Scientist: How does a small helical binder hold on to a surface of strands that mixes greasy, polar and charged groups? The target is a phage protein from Staphylococcaceae.

Its sequence, possibly a single domain: MKIKRKVQKNLPQLIEWVWKNGMRNIQYVCDNFESKSVVFNNEGKSEFSEHYSYSPEDTFTVEVEEEIDEETKLGLLLDHFINPYGQHYVGNIYQNRSINDVLEENDEMEISTNSIHLFDKETKEFILIWRDGKLVE

The starting 74-residue minibinder: SEPIGEVEIDPETVRSILDIVLEKMVEEGYSPEDIRFRIARVLGKLGADLDPEEYEEVRRDFEEKRGVVIAELR

Modelled complex:
Amino acid sequence: MKIKRKVQKNLPQLIEWVWKNGMRNIQYVCDNFESKSVVFNNEGKSEFSEHYSYSPEDTFTVEVEEEIDEETKLGLLLDHFINPYGQHYVGNIYQNRSINDVLEENDEMEISTNSIHLFDKETKEFILIWRDGKLVE
Amino acid sequence: SEPIGEVEIDPETVRSILDIVLEKMVEEGYSPEDIRFRIARVLGKLGADLDPEEYEEVRRDFEEKRGVVIAELR
Repeated sequence: MKIKRKVQKNLPQLIEWVWKNGMRNIQYVCDNFESKSVVFNNEGKSEFSEHYSYSPEDTFTVEVEEEIDEETKLGLLLDHFINPYGQHYVGNIYQNRSINDVLEENDEMEISTNSIHLFDKETKEFILIWRDGKLVE
Repeated sequence: SEPIGEVEIDPETVRSILDIVLEKMVEEGYSPEDIRFRIARVLGKLGADLDPEEYEEVRRDFEEKRGVVIAELR
């Protein structure tokens, strides 16, 4: 399964990420100062705004795609489960756990896991990643 | 084996998660007692990463802003 999430990068991380991915003809602006930007031209070379100094504290927001599976350790998960009586619960929070970790813990307690959501820190939202026994497309 | 999307637990993040859990439990029709229990459990787990003063601020702020909503579900 591929997920998309927004990630903040500092300048060295941004340049490394853009060059590794072969990205061209794209511009990123500093999160807190929109006139301060980095342009990657049609040759993939970086060009900086002429009148600004860039510092280690400058951040740039990019969208990344990441591949996950049931064994991938994930930052923060929220489960939704069904007890033996068929009642639905918003369940537990799990930090630095995989989908399989959640499933194993619920199985030990004889709880059926209905769905699992991943927290996106940038949007402050939970994203559905697993439902009805499988990864969401 | 580094976690993807690792989250630093700070007061704003905890507040956001508590609001989401409350909203989901209200939508699913849980009793006020079940909601309070689950909220306390979630706050207890995430709040372990907060300084004591931050924890109490989050707990108090949630009670002030959401305690009325939960009480009115009875």

Colleague: All structures and binding outcomes here are computed, not measured. Initially, the binder's N-terminal loop runs beside target G75, helix 1 covers target L76, L78, V90, F119 and F126, and helix 2 meets target N92 and I93. Each variant is built on the best design so far, the incumbent, and compared with it.

Scientist: What does G5T/I9Q/R41Y do?

Colleague: It underperforms badly in silico. In the incumbent, loop residue G5 grazes target R5 and G75, I9 rests on target Q95, and R41 in helix 2 hydrogen-bonds to target N92. The variant cannot be placed reliably, so there are no new contacts to explain the loss.

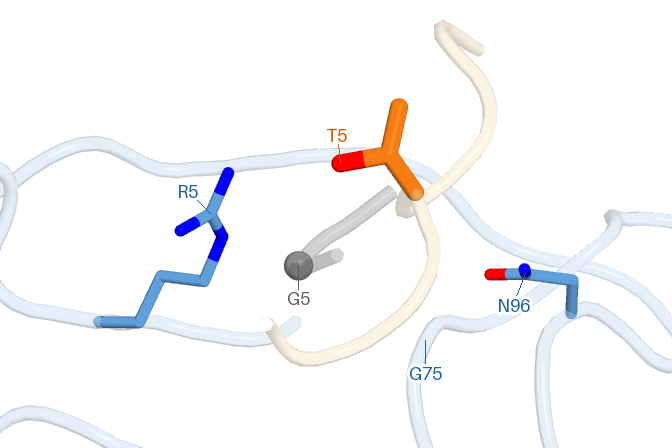
G5T laid onto the earlier pose, with the old residue gray, the new one orange, and target R5, G75 and N96 blue. Only one of the repeated predictions is pictured each time, with dashes for its possible hydrogen bonds; the text follows the consensus of the predictions, so the two can differ.

Scientist: And I9F/I17E, in the loop and helix 1?

Colleague: That is predicted to bind far more weakly, again without a dependable pose. Binder I17 normally lies against target L76, F119 and F126. Burying a carboxylate there is probably costly, though I9F, beside target Q95, may contribute too.

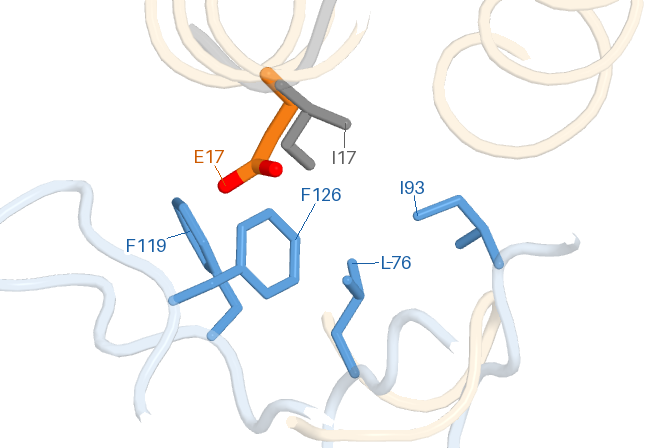
I17E laid onto the earlier pose, near target L76, I93, F119 and F126.

Scientist: How does K24R/M25P/R41M fare?

Colleague: It comes out behind in the prediction. Binder positions 24 and 25 both let go of target V90, and 24 also leaves target L78. M41 touches target N92 without arginine's hydrogen bond. Proline may additionally distort helix 1.

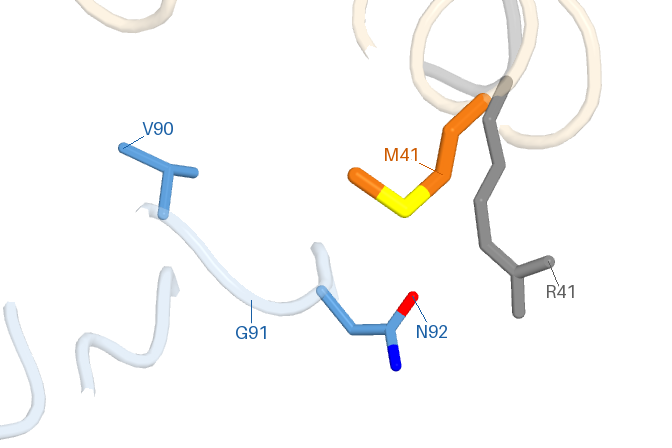
R41M with target V90, G91 and N92.

Scientist: What about M25Q alone?

Colleague: It is predicted to bind better and becomes the incumbent. Methionine simply leans on target V90, whereas glutamine hydrogen-bonds to that residue's backbone. Satisfying an exposed strand backbone plausibly explains the gain, although other contacts shift too: binder V21 reaches target L78, while binder L46 leaves target I93.

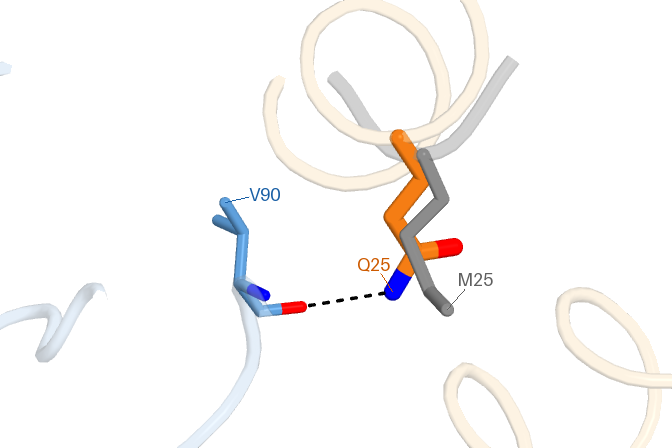
M25Q with target V90.

Scientist: With Q25 in place, what comes of I4F/I20Q/R66N?

Colleague: This variant outperforms the incumbent in silico, and all three changes carry forward. F4 keeps isoleucine's contacts with target R5 and E66 and its backbone bond to target G75, while reaching target I3, L118, D120 and I127. The larger ring seems suited to that partly hydrophobic patch. In helix 1, Q20 still touches target F126 and adds hydrogen bonds to the backbone of target K124 and F126. Binder position 66, in helix 3, has no lasting contact either way. The credit cannot be divided among them.

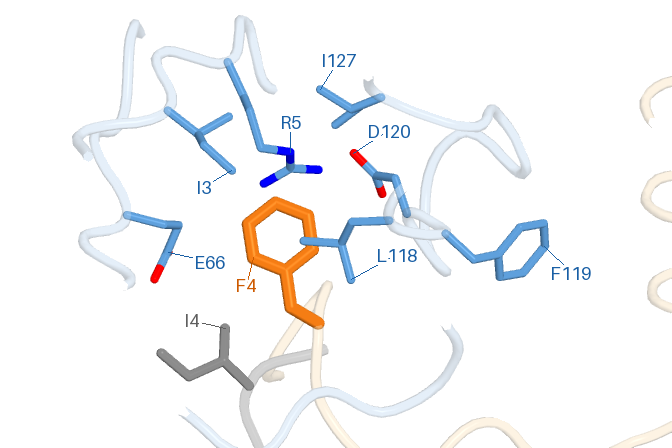
I4F with target I3, R5, E66, L118, D120 and I127.

Scientist: What does E6A do in the loop?

Colleague: Predicted binding is essentially unchanged, so the incumbent stays. E6 hydrogen-bonds to target K121 through its backbone, while alanine only brushes target G75 and K121. Binder P3 moves toward target K73, L74 and N96, so the loop may be trading comparable contacts.

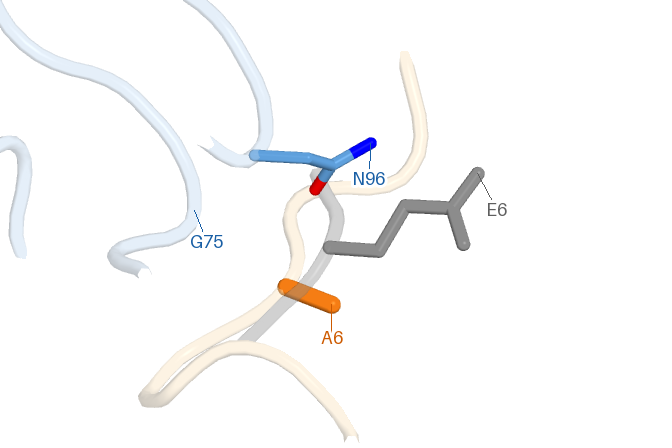
E6A with target G75 and N96.

Scientist: And I9L/E12A/Q25G?

Colleague: It is predicted to destabilize the complex greatly. Binder position 9 stays marginal, and 12 loses only a faint touch on target K124. G25 gives up the bond to target V90's backbone, and neighboring K24 loses target L78, V90 and H117. Glycine, which also tends to loosen helices, is the likeliest cause, though it is not isolated.

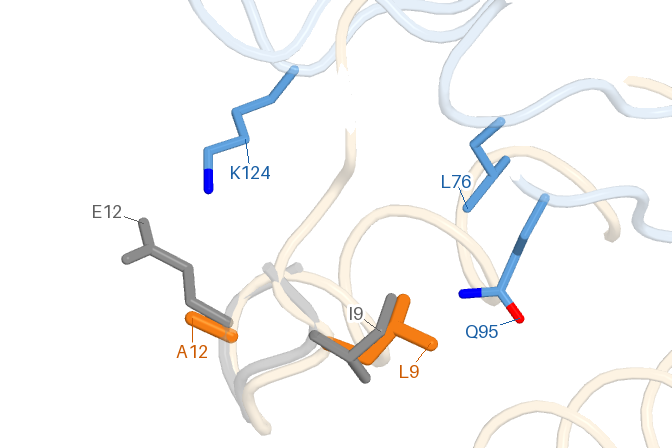
I9L and E12A with target L76, Q95 and K124.

Scientist: What happens with E2N/Y30M?

Colleague: The pair is predicted to bind more tightly, and both changes join the incumbent. Binder position 2 keeps its backbone bond to target K121. In the loop after helix 1, Y30 hydrogen-bonds to the backbone of target H88 and V90 and touches target Y89; M30 drops those bonds and settles against target Y89 and V90. Nearby, binder Q25, D34 and R38 gain packing with target V90, Y89 and F81, respectively. A flexible nonpolar chain may let this region fit more snugly, but removing the charge at position 2 could also help.

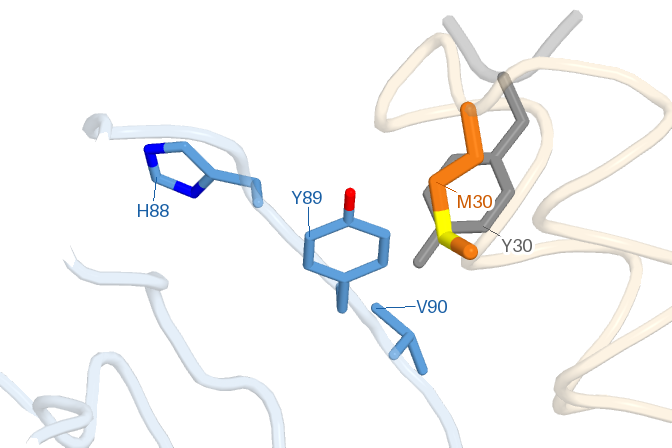
Y30M with target H88, Y89 and V90.

Scientist: How about V7I/I17W/Q20R?

Colleague: It falls far behind in the prediction. In the loop, I7 exchanges target F119 for K121. W17 keeps isoleucine's partners and adds target L77, L78 and I93, while R20 replaces glutamine's bonds to the target backbone with one to target H117. Binder V21 and K24 lose target L78, suggesting that the bulkier residues disturb how helix 1 sits. Touching more residues need not mean fitting better.

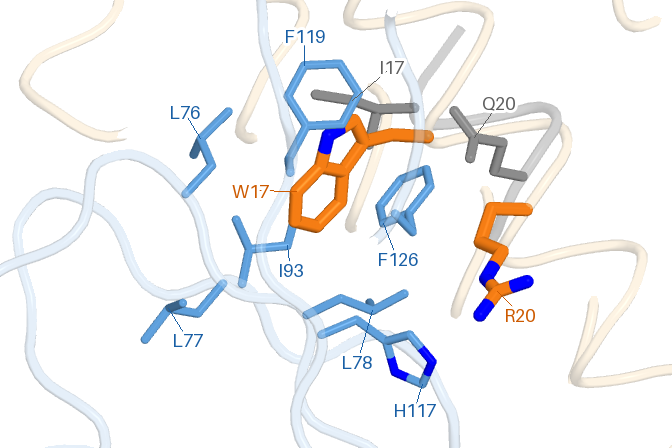
I17W and Q20R with target L76, L78, I93, H117, F119 and F126.

Scientist: Where does E28N/D34P/L46E land?

Colleague: It is predicted to bind much worse. In helix 1, N28 touches target H80 just as glutamate does. In helix 2, P34 loses aspartate's contact with target Y89, and E46 loses leucine's light touch on target L76, I93 and Q95. Binder I17 also leaves target L76, and binder K45 leaves target I93. Proline may alter the helix, and a charge may be unwelcome near those nonpolar residues, but neither effect is tested separately.

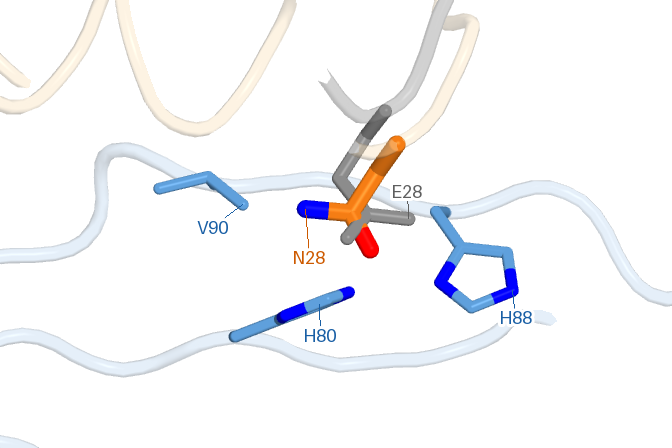
E28N with target H80, H88 and V90.

Scientist: What is the effect of P3F/I17L?

Colleague: The variant underperforms in silico. Binder P3 sits against target R5 and E122, with a backbone bond to target K121. F3 instead takes over the patch that binder F4 holds in the incumbent, including the backbone bond to target G75, which F4 loses. The loop appears to slip by a residue, perhaps because two rings compete for one site. L17 has the same partners as isoleucine, so the contacts reveal no cost there.

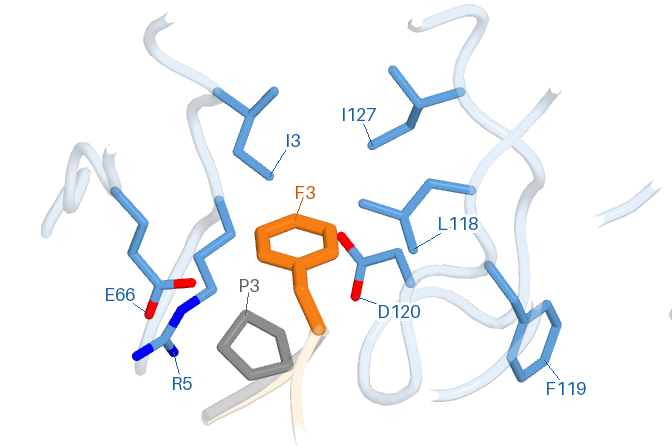
P3F with target I3, R5, E66, L118, D120 and I127.

Scientist: And Q20T/M30I/D34E?

Colleague: Weaker binding is predicted. T20 still touches target F126 but lacks the bonds to the backbone of target K124 and F126, probably because threonine is too short. I30 only skims target H88, giving up methionine's hold on target Y89 and V90, and E34 hardly reaches target Y89. Binder Q25 also loses its bond to target V90, so several losses could share the blame.

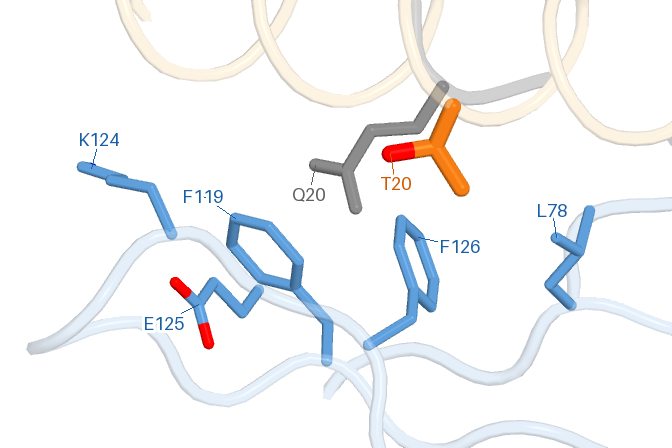
Q20T with target L78, F119, K124, E125 and F126.

Scientist: What does F4L/I17E/L46R give?

Colleague: It is predicted to destabilize the complex severely, and no trustworthy placement emerges. The changes remove the ring beside target L118 and I127, put a charge against target L76, F119 and F126, and add another near target I93. Both variants containing I17E lose their pose, which casts suspicion on that charge, although each carries other changes.

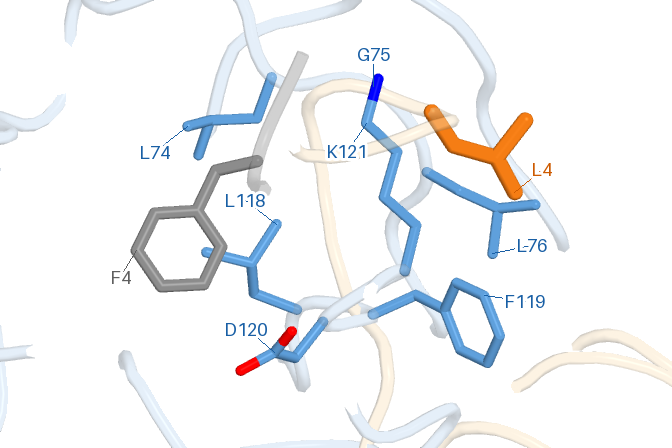
F4L laid onto the earlier pose, near target L74, G75, L118 and D120.

Scientist: How does F4Q/V21Y/M30S compare?

Colleague: The prediction puts it far behind the incumbent. Of phenylalanine's partners, Q4 retains only target L118, and binder N2 and P3 lose their bonds to target K121. S30 no longer holds target Y89 or V90. In helix 1, Y21 keeps valine's contact with target L78 and adds hydrogen bonds to the backbone of target V90 and G91. Those bonds apparently cannot offset the lost nonpolar packing at 4 and 30, and tyrosine's bulk may have its own cost.

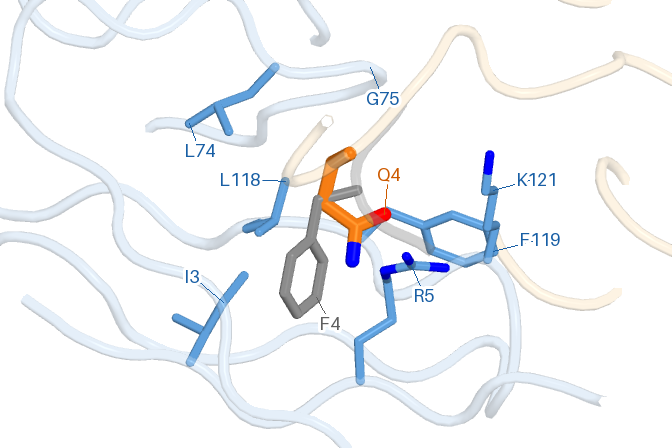
F4Q with target I3, R5, G75, L118 and K121.

Scientist: What about T13E/E28N/R38L?

Colleague: It underperforms by a wide margin in silico. In helix 1, T13 rests on target F119 and hydrogen-bonds to target K124; E13 leaves the ring and forms salt bridges with target K121 and K124. Meanwhile, binder N2 and E6 lose their bonds to that same K121. N28 keeps target H80 and adds H88, but in helix 2, L38 gives up arginine's packing with target F81 and its bond to target N92. Salt bridges exposed to water often yield little, and here they may not repay those losses.

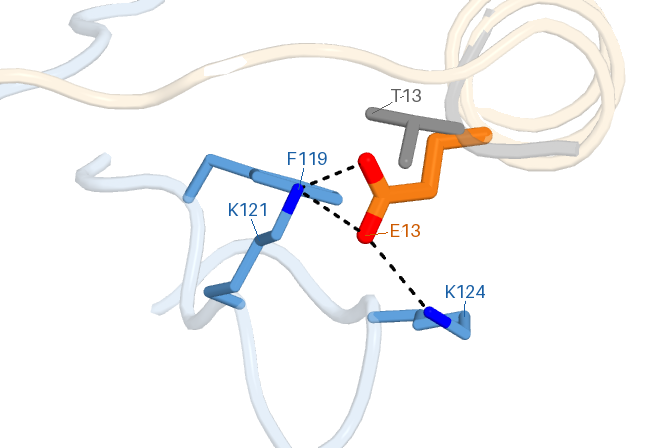
T13E with target F119, K121 and K124.

Scientist: And P3G/M30Q/D34T?

Colleague: This one is predicted to bind worse, and the contacts do not clearly say why. G3 loses proline's packing with target R5 and E122 but keeps the backbone bond to target K121 and adds one to target E66. Q30 retains methionine's partners and bonds to target H88's backbone, while T34 still touches target Y89. Glycine might make the loop more costly to hold in place.

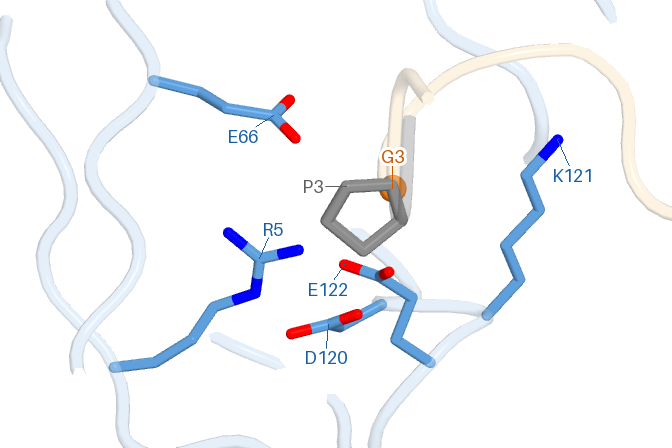
P3G with target R5, E66, K121 and E122.

Scientist: What comes of Q20W/M30Y?

Colleague: It comes out behind in the prediction. W20 lies against target L78, H117 and F126 but forfeits glutamine's bonds to the target backbone, and binder S16, I17 and V21 each lose a contact. Y30 regains its bonds to the backbone of target H88 and V90 while leaving target Y89. Tryptophan may displace helix 1, though the return to tyrosine could contribute.

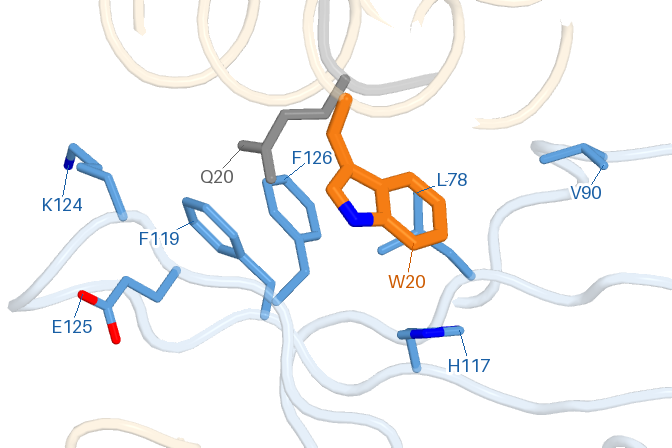
Q20W with target L78, H117, K124 and F126.

Scientist: Which design is best overall?

Colleague: The one carrying E2N/I4F/I20Q/M25Q/Y30M/R66N. It is predicted to bind far better than the start, with a confidently modelled interface.

Its sequence: SNPFGEVEIDPETVRSILDQVLEKQVEEGMSPEDIRFRIARVLGKLGADLDPEEYEEVRRDFEEKNGVVIAELR

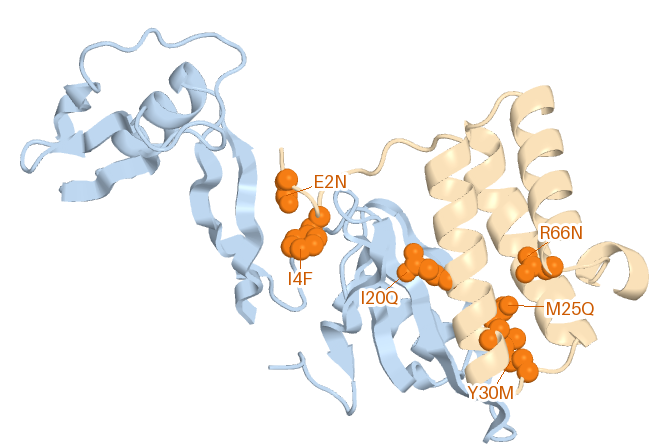
The final complex, with the target pale blue, the binder pale orange, and side chains that differ from the start as orange spheres.

Scientist: So what does this target want from a binder?

Colleague: The predictions favor a moderately sized nonpolar residue, such as I17, against target L76, F119 and F126, with glutamines at 20 and 25 reaching the backbone of target K124, F126 and V90. They favor an aromatic F4 beside target L118 and I127, preceded by proline, and a flexible nonpolar M30 on target Y89 and V90. Binder T13, V21, K24 and R38 supply supporting contacts. Only Q25's benefit is isolated; the other preferences are inferred from combined changes. The predictions argue against charge or great bulk at 17, residues at 20 that abandon the backbone bonds, a competing ring at 3, and proline or glycine introduced into the contacting helices.